# Replacements in a nanobody modelled against an Hsp20/alpha crystallin family protein

Target, an Hsp20/alpha crystallin family protein from Halobacteria (possibly a single domain): MPSTAPQTFSLPTRVVHEPEADRFSVVVETRGATLEDITVAVGSQTIRLEVDGLMQHVDEFVPPSPERSFGDDRQAHYHNGILTISVETVPRRD

Starting nanobody (VHH), numbered sequentially along the chain: EVQLVESGGGLVQPGGSLRLSCTTSTSGGSIIGSGWYRQAPGKQRELVASILDGGLTIYADSMKGRFTISRDNARNTVFLEMNNLTTEDTAVYYCNAKVRGLSGGRKTYWGQGTQVTVSS

The two are predicted to dock like this:
């Protein structure tokens, strides 16, 4: 059963997959949270987004198909409250 | 106890370069992220660059292409290479580090700051 404050724990996110470019992006609206409050971890099978402080919230994103994984070309940019995380997708080898 | 020591600031002419260093010492826990921020007189502190667990780097768009963040994990040292500096880059530069403690909690620690002055 979810907690009594459900909407205050999620930042708005949008997933963009560009299969022709082998890129997977997560676009995050930070909504006044500072970048120092946000932790991003990228692994081969997950992108994990955590928000510190009173909103200890975690979002996880997976590759676009079971045959793909996240590669090593990983970039992020921050502009006007928008954090864009962009990672390559590669064929899964395990 | 966590302590951060910045170095490398100073006076430089426009078009010049500087390399800032920040060494983090901790008696426990693990460092899961580091970053550089700056604050010019009369302005709010702003992100310059961060480097997170797994090596992901984040830059403020205005710094992209001129500044580079890097990390030496063996020495717990993060660097900021600043190139093609202008007077608009004059500020106090602060490093920070996010540390996961023994209780699993996360806390951000800040250095004292190092002055960068770009002046013709």

All structures and binding outcomes here are computed predictions, with no affinity measurements behind them.

## Y59F

The replacement Y59F, in binder CDR2, is predicted to be neutral. It removes the tyrosine hydroxyl and keeps the ring. Neither the starting design nor the variant docks reliably, so the comparison says little about the hydroxyl. The starting design remains the incumbent.

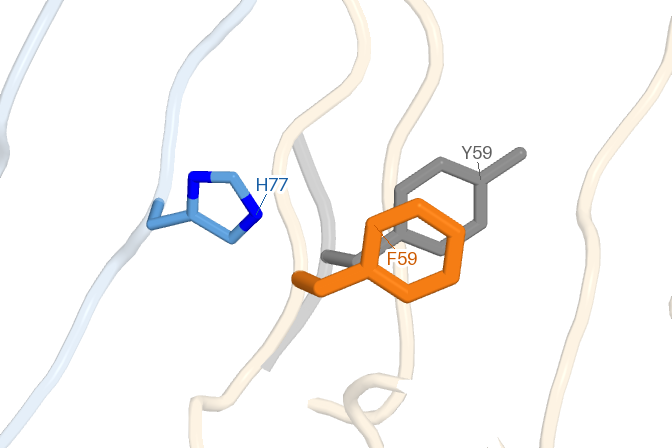
Y59F near target H77, with the old side chain in gray, the new one in orange and target residues in blue. Throughout, dashed lines are the polar contacts of just the one model drawn; the text follows the consensus of the predictions, so the two can differ.

## I58W

I58W, also in CDR2, ranks lower than the incumbent and is dropped. A branched aliphatic side chain becomes a much larger indole. The placement of the binder is uncertain before and after, so no specific contact explains the decline.

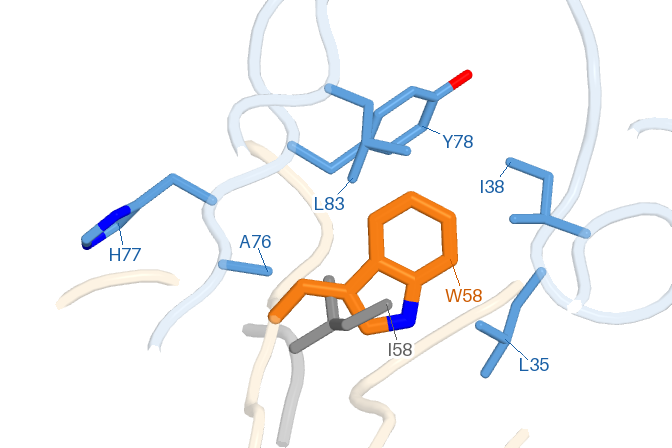
I58W with target L35, I38, A76, H77, Y78 and L83.

## K98V

In CDR3, K98V leaves the ranking essentially unchanged. Exchanging a long, charged side chain for a short hydrophobic one still yields no dependable binding mode, and the lysine stays.

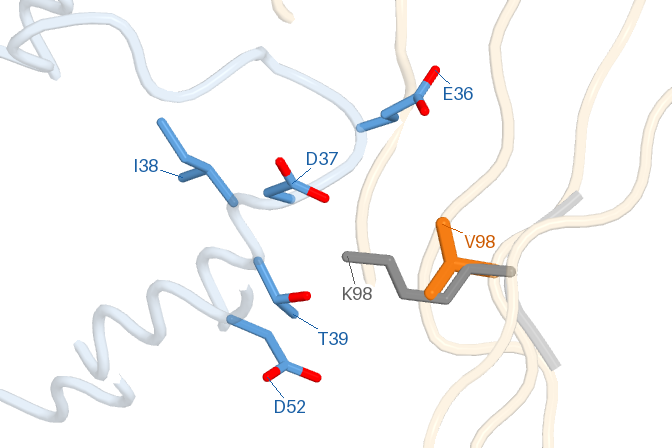
K98V with target E36, D37, I38, T39 and D52.

## R106Y

The CDR3 replacement R106Y is predicted to bind better, and the complex now adopts a defined arrangement. Binder Y106 hydrogen-bonds to the backbone of target D37 and I38, where a helix gives way to a strand, and rests against target T39 and D52. Tyrosine offers a flat surface and a hydroxyl with less flexibility than arginine, which may help settle the loop. This variant becomes the incumbent.

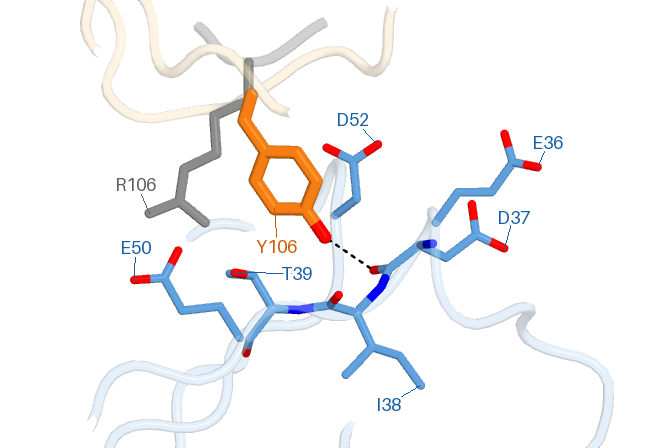
R106Y with target E36, D37, I38, T39, E50 and D52.

## D53S on the R106Y background

D53S, in CDR2, is predicted to be deleterious. In the incumbent, binder D53 lies against target A41 and forms a main-chain hydrogen bond with V42 of the same strand. With serine, the binder can no longer be placed reliably. The aspartate, which is retained, may help hold the CDR2 turn in a shape that meets this strand.

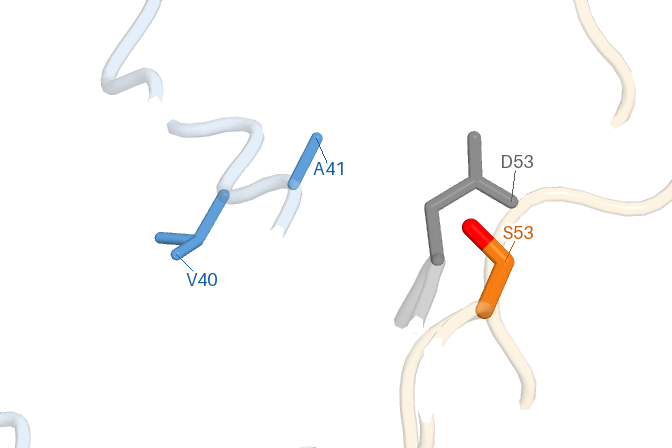
D53S with target V40 and A41.

## T57L

With T57L in CDR2, the design ranks higher. Binder T57 pairs through its backbone with target A76, and L57 keeps that bond while adding another to target R74. Binder Y106 also shifts from target D52 to G53. Because the new bond involves the main chain, leucine probably acts indirectly, letting CDR2 lie more fully along the target strand. The incumbent now carries R106Y+T57L.

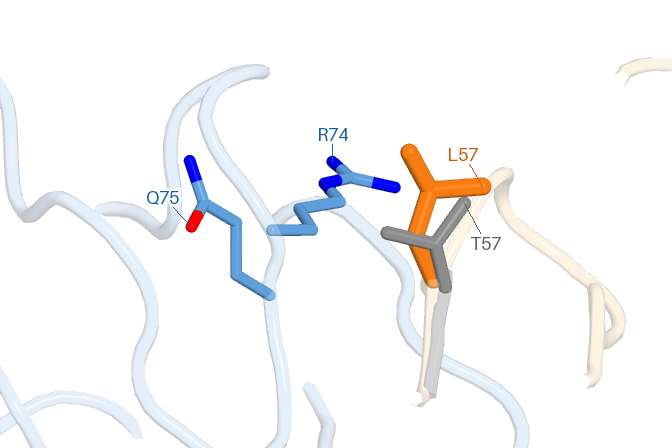
T57L with target R74 and Q75.

## D53S on the R106Y+T57L background

Here D53S is predicted to bind worse than the incumbent. The serine still touches target A41, but the backbone bond to target V42 disappears. Binder L57 also loses its bond to target R74, and binder D61 its bond to target H77. Losses this far along the chain suggest that D53 supports the alignment of the whole segment, and it is kept.

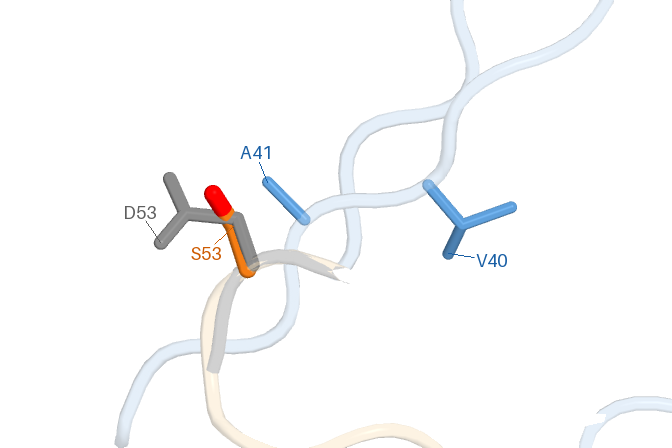
D53S with target V40 and A41.

## T108P

T108P, in CDR3, has a neutral predicted effect. Binder T108 hydrogen-bonds to the backbone of target E36, whereas proline makes no persistent contact, and binder K98 moves off target T39. These contacts appear dispensable in this background, or their loss is offset in some unseen way. The incumbent keeps its threonine.

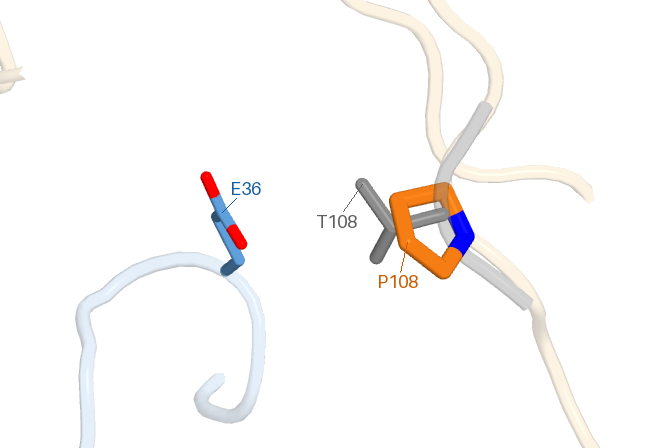
T108P with target E36.

## R100Y

The variant with R100Y in CDR3 ranks far lower and is discarded. Binder R100 forms a salt bridge with E50 on a target strand, which an uncharged tyrosine cannot reproduce, and the variant has no well-defined docking. The charge pair probably anchors CDR3, although the change in side-chain shape may also contribute.

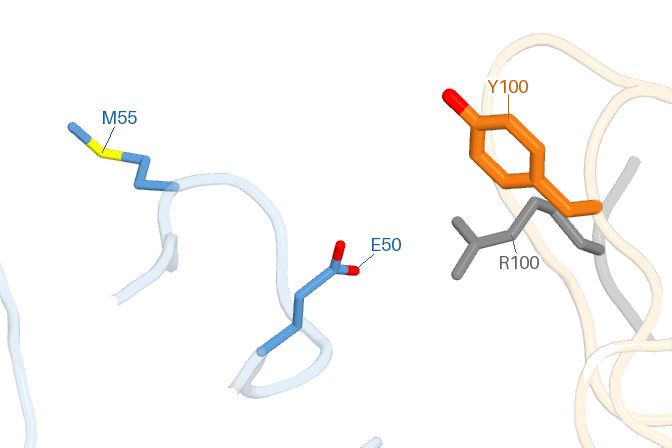
R100Y with target E50 and M55.

## G55T

G55T, in the CDR2 turn, is predicted to be deleterious. Both residues only graze target R74, but their surroundings rearrange. Binder G54 loses its backbone bond to target R74, binder L47 leaves target Y78, and binder D53 trades main-chain pairing with target V42 for a different bond to that backbone.

New contacts from binder I58 to target L35 and binder D61 to target H79 do not compensate. The turn may need backbone angles that suit glycine better than a β-branched residue, and G55 stays.

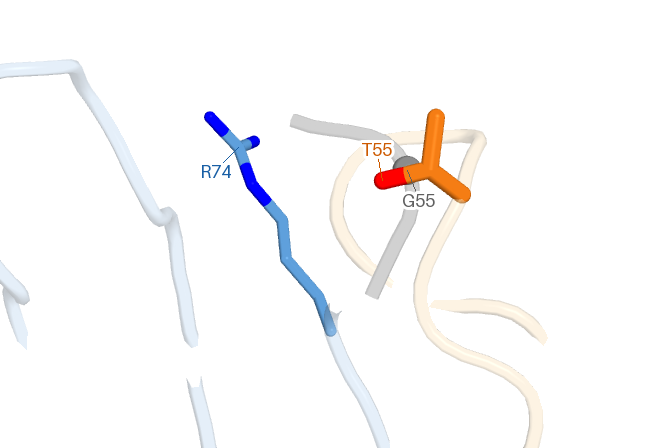
G55T with target R74.

## I58V

Predicted binding is far better with I58V in CDR2. Binder I58 contacts target A76 and L83, while valine, shorter by one carbon, keeps only A76. Binder K98 gains a hydrogen bond to the backbone of target E36. Less favorably, binder D61 loses its bond to target H77, and binder R100 comes near the like-charged target R48.

The contacts alone do not explain so large a gain. The smaller side chain may let the binder seat more comfortably, in keeping with the lower rank of tryptophan here. The incumbent becomes R106Y+T57L+I58V.

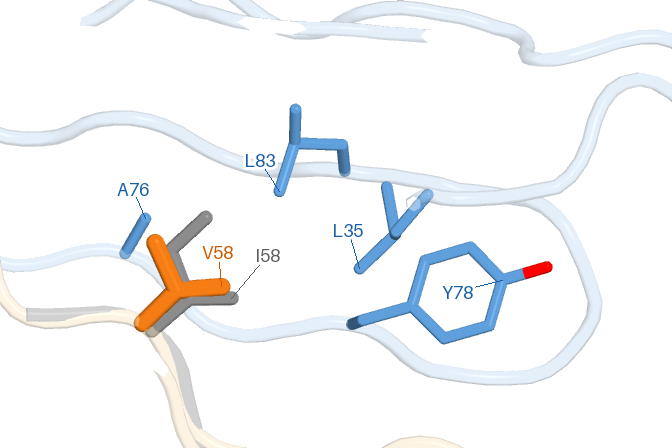
I58V with target L35, A76, Y78 and L83.

## V58Y

At the same position, V58Y is predicted to be strongly deleterious. Valine sits against target A76, but with tyrosine the complex loses its defined geometry. Together with the tryptophan and isoleucine results, this points to a tight hydrophobic space with no room for an aromatic ring. Valine is retained.

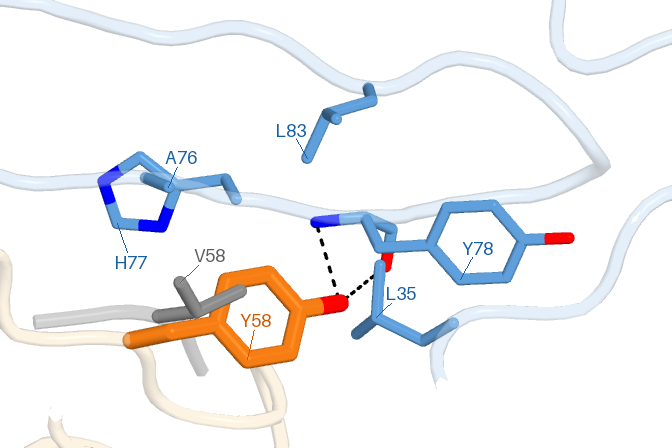
V58Y with target L35, A76, H77, Y78 and L83.

## D53S on the R106Y+T57L+I58V background

In this setting, D53S ranks far below the incumbent. Contact with target A41 persists, but the main-chain bond moves from target V42 to V40, and binder K98 loses its bond to the backbone of target L35. Serine fails to preserve the V42 pairing in any of these backgrounds, which supports a role for aspartate in positioning the turn. D53 remains.

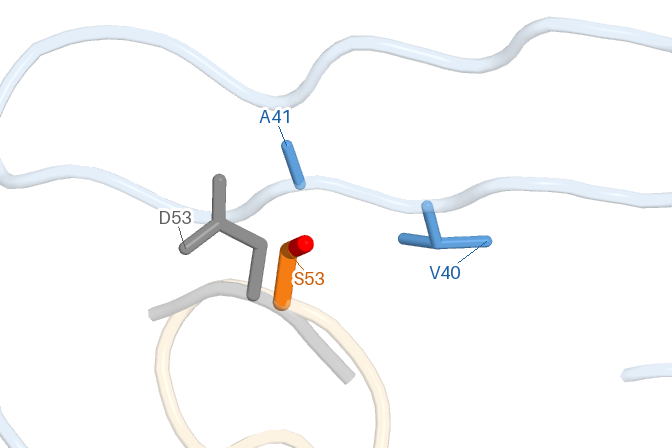
D53S with target V40 and A41.

## G105K

The CDR3 variant G105K is predicted to bind much worse and is not carried forward. Binder G105 brushes G53 and M55 in a target loop, whereas lysine finds no lasting partner. No other contact changes to account for the size of the penalty. Glycine may permit a close approach or a loop conformation that lysine disfavors.

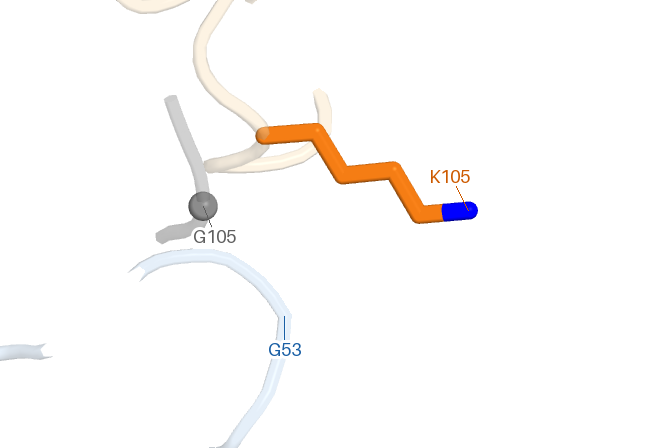
G105K with target G53.

## T108I

T108I in CDR3 ranks much lower, leaving the incumbent unchanged. The threonine now makes only slight contact with target E36, and isoleucine presses against it more fully. Binder K98 gives up its bond to the target L35 backbone and hydrogen-bonds to target T39 instead of resting on it. New contacts from binder K64 to target H77 and binder Y106 to target D52 do not offset this, nor does binder R100 moving away from target R48.

Since proline was tolerated in an earlier background, a missing hydroxyl is an unlikely sole cause. The bulk of isoleucine beside the acidic helix may displace CDR3.

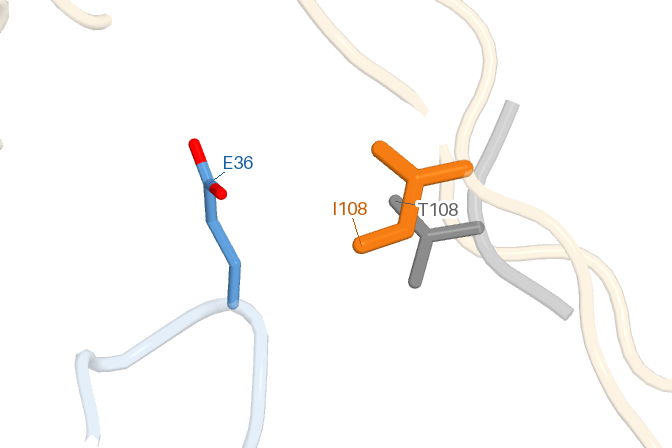
T108I with target E36.

## I32V

In CDR1, I32V carries a large predicted penalty and is dropped. Binder I32 lightly touches target T39, which valine no longer steadily reaches. Binder K98 leaves the target L35 backbone and trades its packing on T39 for a hydrogen bond to that residue and a salt bridge with target D52. Binder D53 gains a backbone bond to target V40, and binder R100 moves away from target R48.

These apparently favorable changes do not rescue the variant. I32 may matter mainly as a support for the neighboring binder loops.

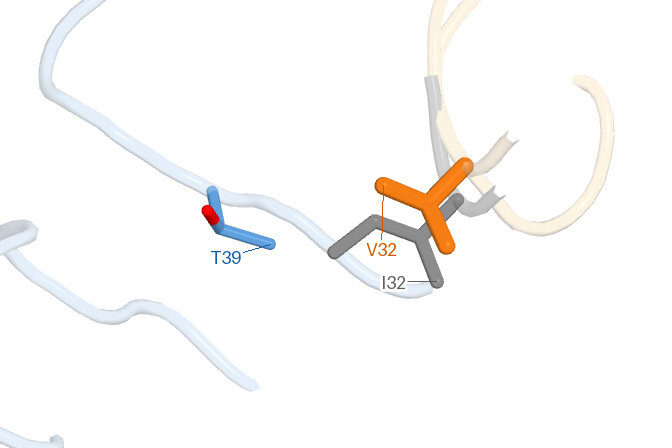
I32V with target T39.

## I32S

I32S likewise is predicted to bind far worse. The small, polar serine removes most of the hydrophobic bulk that reached toward target T39, and no reliable complex emerges. Both replacements at this position fit the inference that the full isoleucine side chain helps shape the binding surface, so I32 is kept.

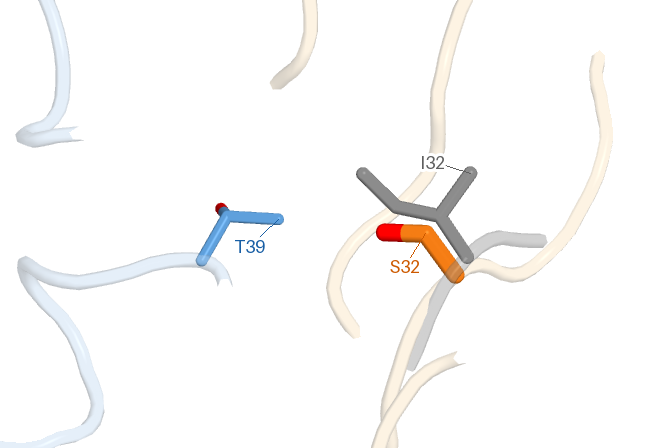
I32S with target T39.

## Final design

The best design carries T57L+I58V+R106Y. It ranks far higher than the starting nanobody, and its interface is predicted with confidence.

Final sequence: EVQLVESGGGLVQPGGSLRLSCTTSTSGGSIIGSGWYRQAPGKQRELVASILDGGLLVYADSMKGRFTISRDNARNTVFLEMNNLTTEDTAVYYCNAKVRGLSGGYKTYWGQGTQVTVSS

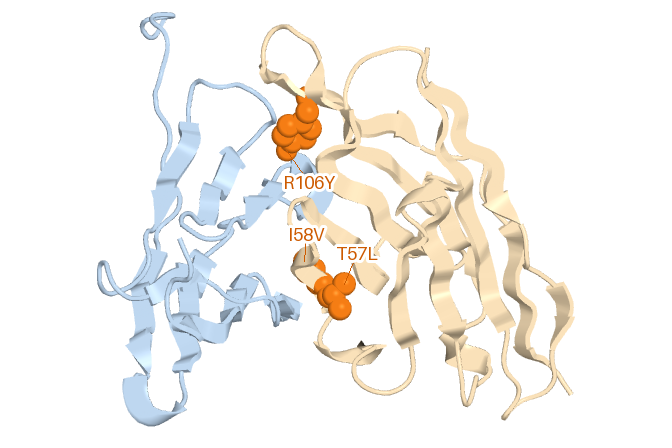
The final complex, with the target in pale blue, the binder in pale orange and the side chains that differ from the start as orange spheres.

## What the predictions favor against this target

The predictions favor a CDR2 that pairs with exposed target backbone. Binder G54, L57, Y59 and framework D61 hydrogen-bond along the target strand from R74 to Y78, while binder D53 pairs with target V42. Aspartate is preferred to serine at binder position 53, glycine to threonine at 55, and leucine to threonine at 57.

Aliphatic side chains supply much of the packing. Binder L56 fits among target V40, V42, R74, Q75, A76 and I85, with binder L52 on target V40 and binder L47 on target L35, though none of these was varied. Binder position 58 favors a small hydrophobic residue, valine, against target A76.

In CDR3, the models favor arginine at 100 to pair with target E50, glycine at 105, and tyrosine at 106 against target T39 and G53. Binder K98 bonds to the backbone of target L35 and E36, and several much lower-ranking variants lose the L35 bond. Binder framework residues Y37, R45 and W110 also gather around target E36, with R45 supplying a salt bridge.

The changes to avoid in the binder are aromatic rings at 58, tyrosine in place of R100, lysine at 105, isoleucine at 108 and shortening of I32. Added contacts do not by themselves improve predicted binding, particularly when the existing backbone hydrogen bonds are disturbed.